User: The target is a probable molybdenum cofactor guanylyltransferase from Chloroflexota.

Target sequence: MSSNTDNRPPDISQLDAIVLAGGDSRRMGAPKANLPFGDTSLIGTAVAALKPVFRNVLVVTRDKSQLPDLGVEVLEDQHSLQGPLVGVARGLAHSEAPWCFVAACDMPFLKIEVIKAMVPHLTDCDAVIPQHGGRLQTLHAFYRSSCLPIAEEILGDGITSLRELVSRCRATELPEEIFLNDGNGLSSFRDLDNTEDYQQALKESQDPPKL

Starting binder: HKKKKKKSKKEEDAERIERRIKRMIKQLKQWIKFFFDTVKELDEVLGSGGGGDKETLEDIEELLEDIEETAQFIMIMIERIAQAAEALARNRNQ

Computed backbone of the complex, before any changes:
């Protein structure tokens, strides 16, 4: 006797967020997370954006001694494989939430309004993934707890990509047009891949120099 | 029985800038450690004597790219610390 309640989207305050520190580059992950940004770090900025919205924010890393004190639970993952799916599986296994939002640590411009706009779509699927610039944003996406056994099977095959997880589950892809209110929504998907991206982000986030 | 004097805005601003500088120095130390660890890894790869095959050459190139990019991040962080130090100096001179 649960049919009507099964179709209602969950309350985001009952969901967890998982922030990956080093998911796409094992050498650069923890150092990049520590880059100064605003009054804290890149990862501190991402965590601060998520804390007031989600039930718990979980950070997943290979070595938590390389991270600053974030005021949230930090999970270590010492799996023999390296890659983003390892971190997602670790966080999903720890979380008791029915859905988890997954973000990379190098996303300092996360927008709560964009994340909340995804929540109505957390219904009859395993993952909800926005598109931006013709690419799926697998590290700005919601994954249902049902993804965990699928992720574990993929890892058992030696594969660590989130694209493989998405291909094996029922994924809802959200077109970027739903995030184009007031012109600010697409900044939520920005990540910082290199020094040029970081310098540009610093320039955009600071007050302009006075002339 | 006397209340401690309330800090002025100038003193509060100076303390904020000082805390930010201390945090950035700690972050810089972590980046410098990463730089030396990557250089050490490169030294170990070169010292193994197997530097002629394609996989070893690709590892060397990747390590060199990481060293170069890490050095660029370190320089950016030094510039930001210098800017904060200048702001502190201006605050103390006013």
């Amino acid at each position: 006797m649960s049919s009507n309640t099964d179709n209602r989207p969950p309350d985001i305050s009952q969901l967890d967020a998982i922030v990956l520190a080093g998911g796409d580059s094992r050498r650069m992950g923890a150092p990049k997370a520590n880059l100064p940004f605003g009054d804290t770090s890149l990862i501190g900025t991402a965590v601060a954006a998520l804390k007031p919205v989600f039930r718990n924010v979980l950070v997943v890393t290979r070595d938590k001694s390389q991270l600053p004190d974030l005021g949230v639970e930090v999970l270590e993952d010492q799996h023999s494989l390296q890659g983003p799916l390892v971190g997602v599986a670790r966080g999903l296994a720890h979380s008791e939430a029915p859905w988890c939002f997954v973000a990379a640590c190098d996303m300092p411009f996360l927008k709560i309004e964009v994340i909340k706009a995804m929540v109505p779509h957390l219904t009859d699927c395993d993952a909800v993934i926005p598109q931006h610039g013709g690419r799926l944003q697998t590290l700005h996406a919601f994954y249902r707890s049902s993804c965990l056994p699928i992720a574990e099977e993929i890892l058992g095959d030696g594969i660590t990509s989130l694209r493989e997880l998405v291909s094996r589950c029922r994924a809802t892809e959200l077109p970027e047009e739903i995030f184009l209110n007031d012109g600010n929504g697409l900044s939520s998907f920005r990540d910082l891949d290199n020094t040029e991206d970081y310098q540009q982000a610093l320039k955009e986030s600071q007050d302009p120099p006075k002339l | 029985h006397k209340k401690k004097k309330k800090k002025s805005k100038k003193e509060e601003d100076a303390e904020r800038i000082e805390r930010r500088i201390k945090r950035m120095i700690k972050q810089l130390k972590q980046w410098i450690k990463f730089f030396f660890d990557t250089v050490k890894e490169l030294d170990e790869v070169l010292g193994s004597g197997g530097g002629g095959d394609k996989e070893t050459l690709e590892d060397i190139e990747e390590l060199l790219e990481d060293i170069e990019e890490t050095a660029q991040f370190i320089m950016i962080m030094i510039e930001r610390i210098a800017q904060a130090a200048e702001a502190l100096a201006r605050n103390r001179n006013q």

Advisor: All structures and outcomes here are computed, and no experiment backs any statement about binding.

User: What does W31V+M77Y do to the binder?

Advisor: It is predicted to destabilize the complex. In helix 1, W31 lies against the target's M28, P31, K32 and L35 and hydrogen-bonds to the P31 backbone, while M77 in helix 2 touches target P36. The mutant cannot be placed reliably. Valine may leave a gap, or tyrosine may crowd its site, but the effects cannot be separated. The starting design remains the incumbent.

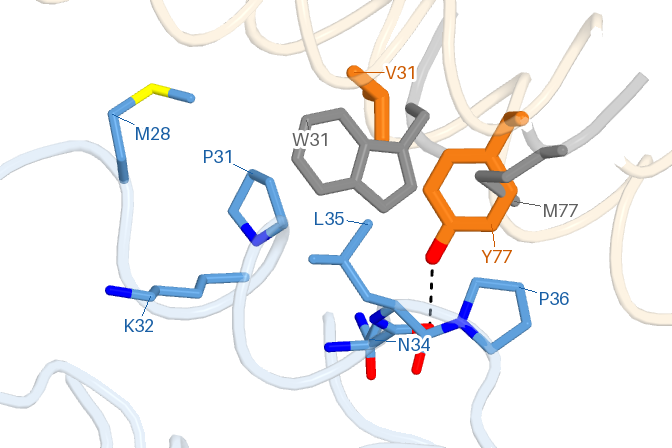
W31V+M77Y near target M28, P31, K32, L35 and P36, with old side chains gray, new ones orange and target residues blue. Throughout, dashed lines are the polar contacts of just the one model drawn; the text counts only contacts that most of the models share.

User: And F73H+I76V, in helix 2?

Advisor: This pair is predicted to be deleterious and is dropped. F73 covers the target's M28, L35, T195 and Y198, and I76 meets T195, Y198 and Q199. No dependable binding arrangement emerges for the mutant. Both replacements are smaller and histidine is more polar, so together they probably weaken a hydrophobic patch.

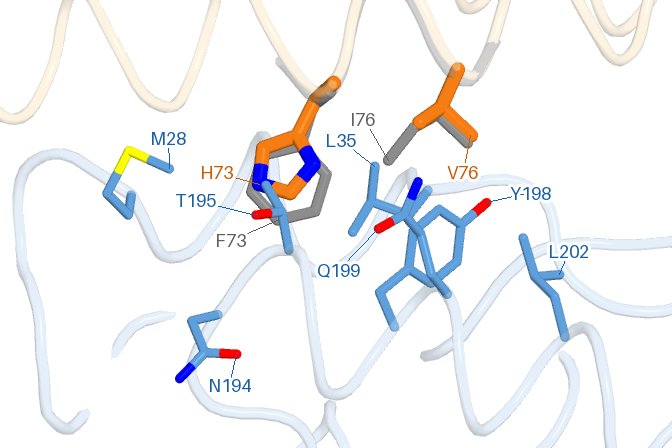
F73H+I76V laid onto the earlier design's pose, near target M28, L35, T195, Y198 and Q199.

User: How does Q30F in helix 1 fare?

Advisor: It is predicted to be neutral, so the incumbent stays. A hydrogen bond to target N34 gives way to a ring resting on target P31. Elsewhere, binder D66 and E69 gain contact with target M28, while binder E62 loses its salt bridge to target R27. The gains and losses appear to cancel.

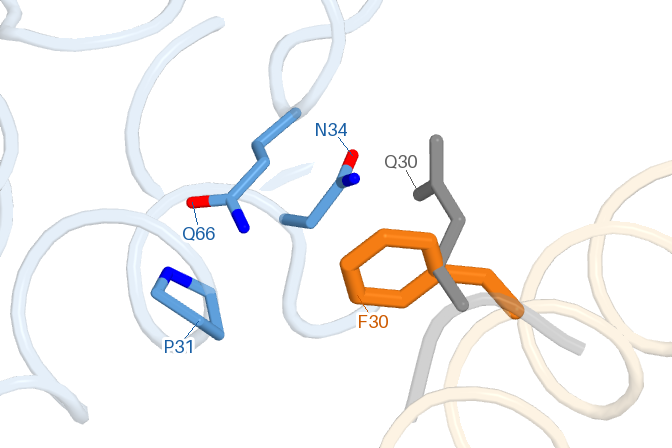
Q30F with target P31, N34 and Q66.

User: What about reversing a charge with E69R?

Advisor: The mutant is predicted to bind worse and is set aside. E69, in helix 2, only grazes the target's M28, D193, N194 and T195, yet with arginine the binder's placement becomes uncertain. Such light contacts don't explain the result, though the added length or positive charge may fit poorly.

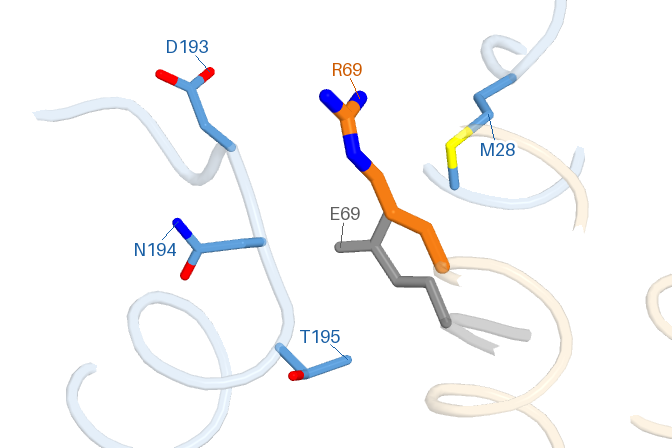
E69R with target M28, D193, N194 and T195.

User: Does D59E make a difference?

Advisor: It is predicted to stabilize the complex, and this mutant becomes the incumbent. D59 in helix 2 has no lasting contact with the target, whereas E59 forms a salt bridge with target R27. The extra methylene presumably brings the same charge within reach. Binder E69 also settles against target M28.

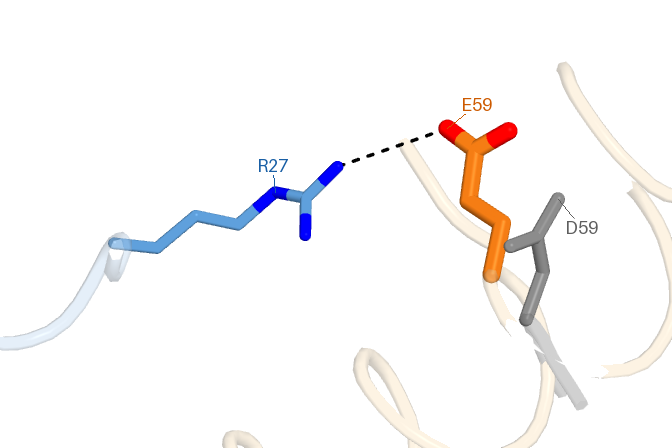
D59E with target R27.

User: What happens with E59S+E69L?

Advisor: The pair is far inferior by the score and is discarded. Serine cannot keep the salt bridge to target R27, leucine replaces the glutamate lying against target M28, and the model finds no convincing placement. The starting design manages without that bridge, so E69L may share the blame, but it is not tested alone.

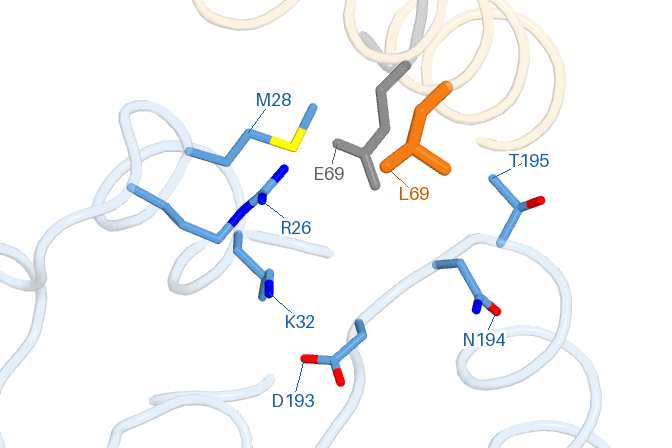
E69L with target R26, M28, K32 and D193 to T195.

User: And adding a hydroxyl with F73Y?

Advisor: That is predicted to be beneficial and is carried forward with D59E. Tyrosine keeps the ring against the target's M28, L35, T195 and Y198, although the contacts with K32 and N194 drop out. The hydroxyl might suit the polar rim of this patch, but no new hydrogen bond appears, and the contacts leave the gain unexplained.

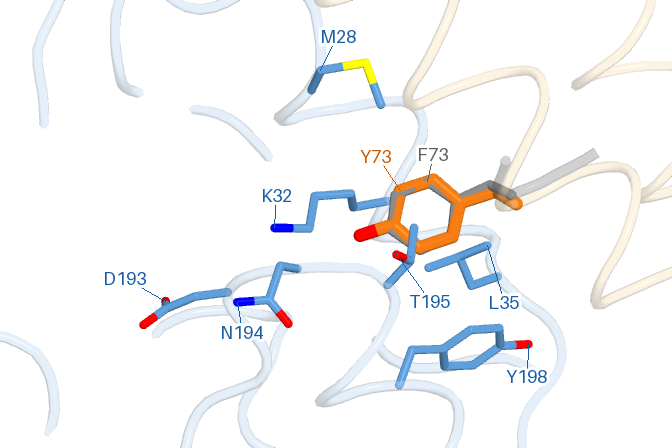
F73Y with target M28, K32, L35, N194, T195 and Y198.

User: What does R20Y do in helix 1?

Advisor: Predicted binding is about the same, so R20 stays. Its salt bridge to target D207 becomes a hydrogen bond, and the tyrosine ring lies along target D207, P208 and P209. Meanwhile binder Q27, Q30 and W31 each lose a hydrogen bond, which may offset the added surface.

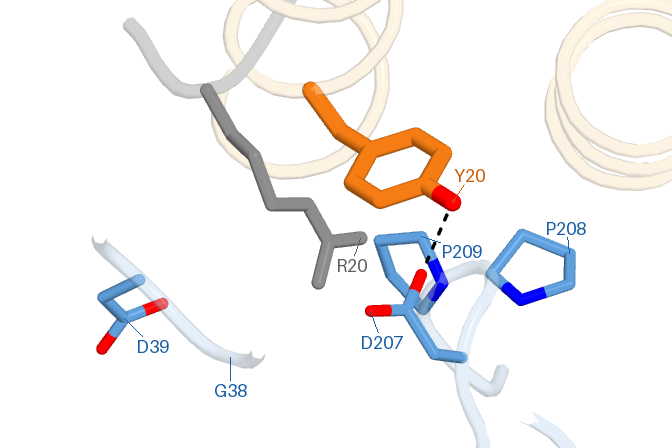
R20Y with target G38, D39 and D207 to P209.

User: How about W31L?

Advisor: Leucine is predicted to destabilize the complex, and W31 is retained. L31 only brushes the target's M28, P31 and L35, losing tryptophan's close fit and its hydrogen bond to the P31 backbone. Binder Q27 picks up a bond to that backbone but gives up one to target T40. Hydrophobicity alone seems insufficient here.

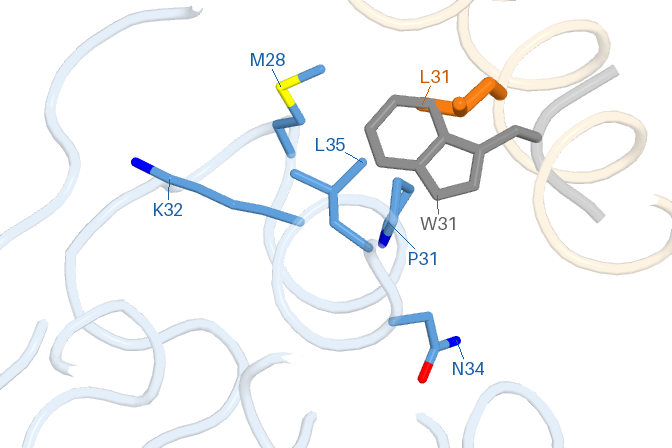
W31L with target M28, P31, K32, N34 and L35.

User: And Q83L, late in helix 2?

Advisor: It is predicted to be neutral and is not adopted. Q83 touches target P208, while leucine makes no persistent contact. Losing that touch at no evident cost suggests it contributes little.

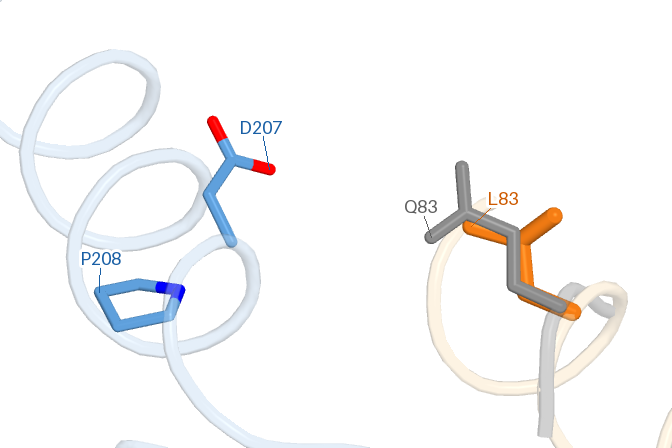
Q83L with target D207 and P208.

User: What is the effect of Y73L?

Advisor: The mutant is predicted to bind much worse, so Y73 stays. Without the ring spanning the target's M28, L35, T195 and Y198, the binder has no well-defined position. Phenylalanine and tyrosine both serve here, while leucine and the histidine-containing double mutant fare poorly, which suggests a need for a large, mostly nonpolar ring.

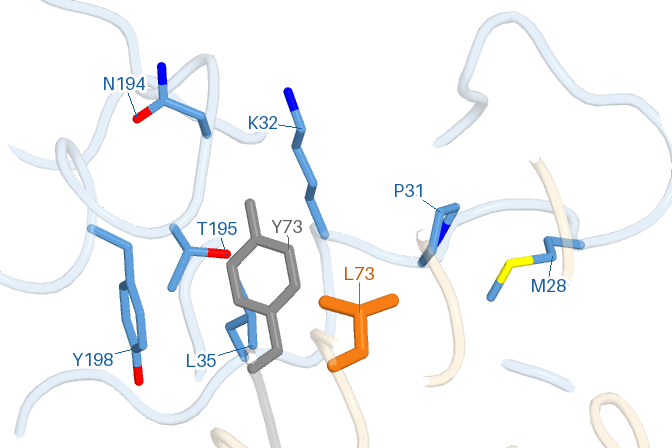
Y73L with target M28, L35, T195, Y198 and their neighbors.

User: Does R16K in helix 1 matter?

Advisor: The score hardly moves, and the incumbent keeps R16. Neither side chain engages the target consistently in this comparison, and the positive charge is preserved. Binder Q27 gains a contact with target N34, to no apparent benefit.

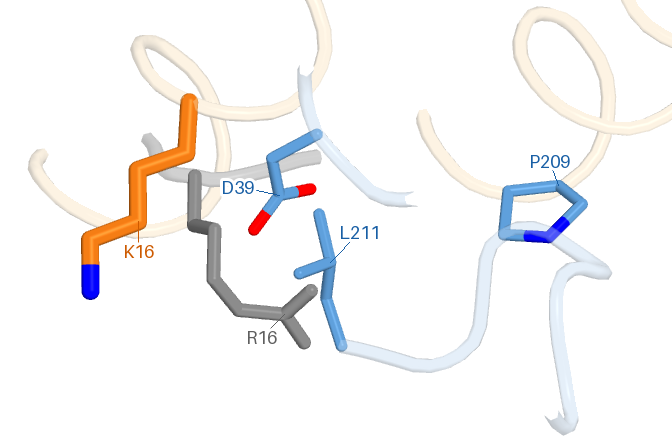
R16K with target D39, P209 and L211.

User: What about Q27V+E69F?

Advisor: Together they are predicted to be strongly deleterious and are rejected. Q27 in helix 1 hydrogen-bonds to the backbone of target N34 and T40. Valine touches N34 and P36, but its side chain cannot make those bonds. F69 contacts target M28, as glutamate does. Leaving backbone groups without a partner is a plausible cost, but every mutant that replaces E69 also scores worse, so either mutation could be responsible.

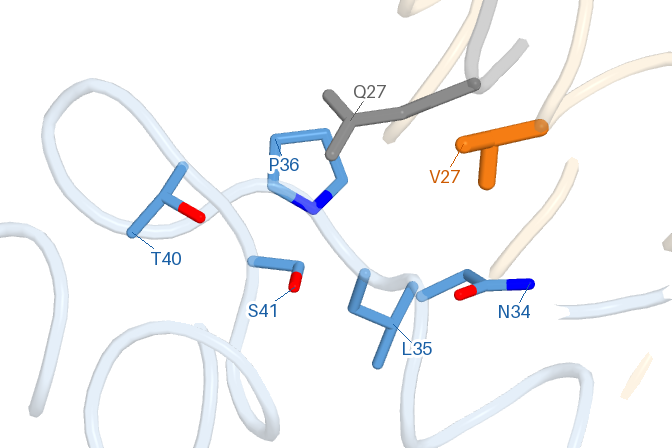
Q27V with target N34, L35, P36, T40 and S41.

User: How does A87L fare, near the end of helix 2?

Advisor: It is predicted to be neutral, leaving the incumbent unchanged. Alanine makes no regular contact, while leucine reaches L211 at the target's C-terminus, and binder R20 gains a salt bridge to target D39. A modest touch on a possibly mobile tail seems to count for little.

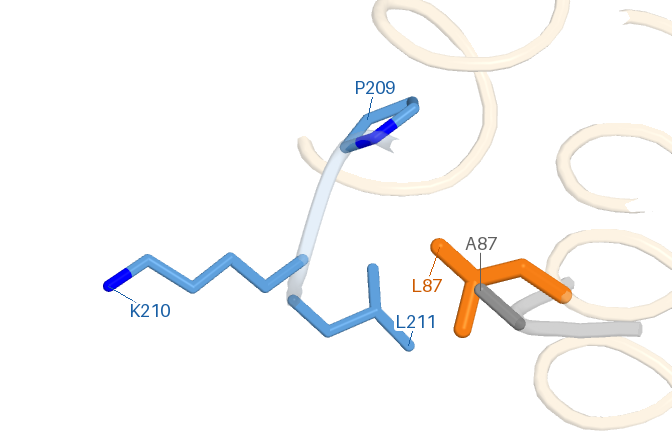
A87L with target P209, K210 and L211.

User: And A87W at the same position?

Advisor: Tryptophan is superior by the score and joins D59E and F73Y in the incumbent. It rests against target L211 and hydrogen-bonds to the backbone of target P209. Binder R16 also gains a salt bridge to target D39, and R20 a bond to the target's G38 backbone. The broad ring and its NH may hold the tail in a way that leucine cannot.

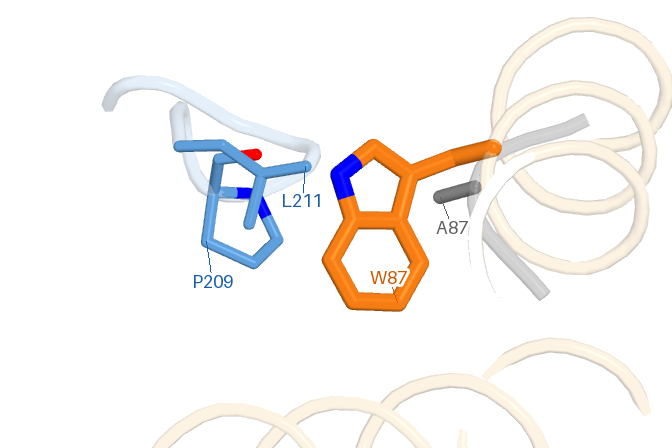
A87W with target P209 and L211.

User: What does Q30F+T38F do in helix 1?

Advisor: It is predicted to destabilize the complex greatly and is not kept. F30 again trades the hydrogen bond to target N34 for contact with P31. Binder T38 has no stable contact, whereas F38 presses against target R27 and M28. Binder Q27 loses its hydrogen bonds to N34, and R16 its bridge to target D39. Since Q30F alone is neutral in the starting design, crowding by F38 is a reasonable suspect, though T38F is never isolated.

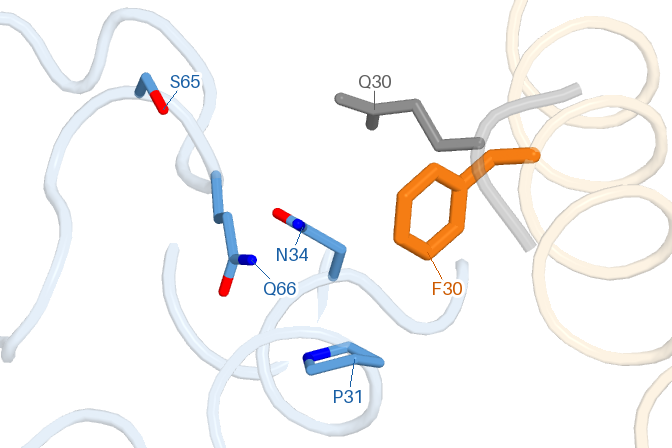
Q30F with target P31, N34, S65 and Q66.

User: And replacing arginines with R23L+R80Q?

Advisor: This mutant is predicted to bind better and takes over as the incumbent. In helix 1, L23 keeps contact with target T40 but gives up arginine's hydrogen bond to the D39 backbone. In helix 2, Q80 stays against target L202 but loses the salt bridge and backbone bond to D207. Binder R16 now forms a salt bridge with D207, R20 bonds to its backbone, and I17 meets target P208. Thinning a cluster of arginines may let those remaining pair more favorably, but neither mutation can be credited alone.

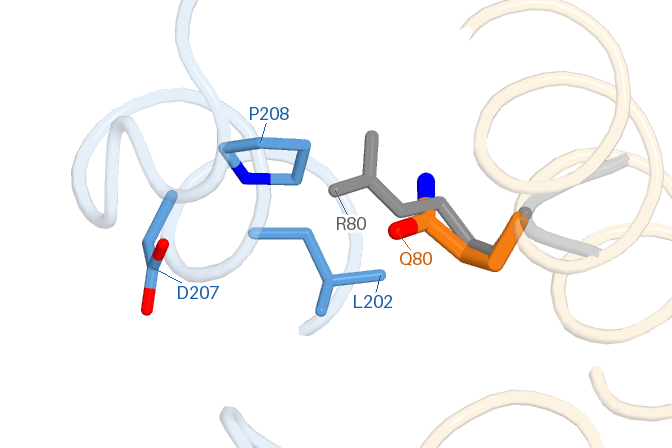
R80Q with target L202, D207 and P208.

User: What happens with W31H?

Advisor: Histidine is predicted to be neutral, so W31 remains. In this incumbent, tryptophan touches the target's M28, P31 and L35. Histidine touches P31, N34 and L35 and hydrogen-bonds to the P31 backbone, while binder D66 gains contact with M28. Given the result with leucine, a flat ring able to donate a hydrogen bond may matter more than bulk.

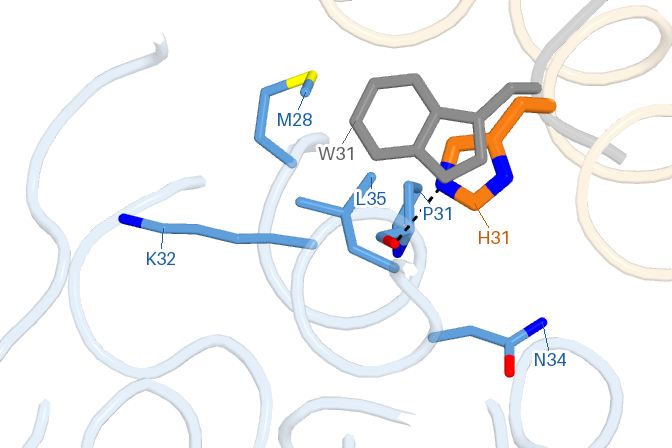
W31H with target M28, P31, K32, N34 and L35.

User: Which design is best overall?

Advisor: The one carrying R23L+D59E+F73Y+R80Q+A87W. It is far superior to the start by the score, and its interface is predicted with confidence.

Final binder: HKKKKKKSKKEEDAERIERRIKLMIKQLKQWIKFFFDTVKELDEVLGSGGGGDKETLEEIEELLEDIEETAQYIMIMIEQIAQAAEWLARNRNQ

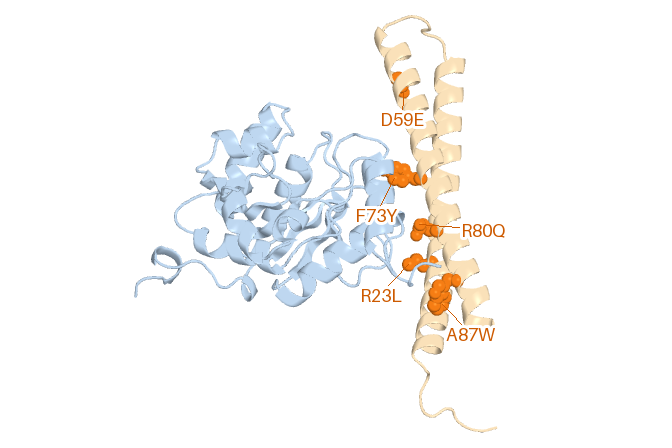
The whole final complex, with the target pale blue, the binder pale orange and side chains that differ from the start as orange spheres.

User: What does this target want from a binder?

Advisor: The predictions favor a central pair of rings. Binder position 73 does best with tyrosine, ahead of phenylalanine, against the target's M28, L35, T195 and Y198. Position 31 takes tryptophan or histidine beside target P31 and L35. Binder M24, F34, I76 and M77 extend this nonpolar surface, though none is tested alone.

Around that center, the models favor glutamate at 59, reaching target R27 alongside binder E41 and D66. They also support keeping Q27 for hydrogen bonds to the target's N34 and T40 backbone, and E69 beside target M28, although both inferences rest wholly or partly on double mutants. At the target's tail, tryptophan at 87 is preferred, and L23 with Q80 is favored as a pair, leaving binder R16 and R20 to meet target D39 and D207. Positions 16, 20, 30 and 83 each tolerate the single mutation tried.

The predictions argue against leucine at 31 or 73, arginine at 69, and phenylalanines at 30 and 38 together. Extra hydrophobic contact is not enough by itself, and side chains seem to do best when their shape and polar groups match the target surface they face.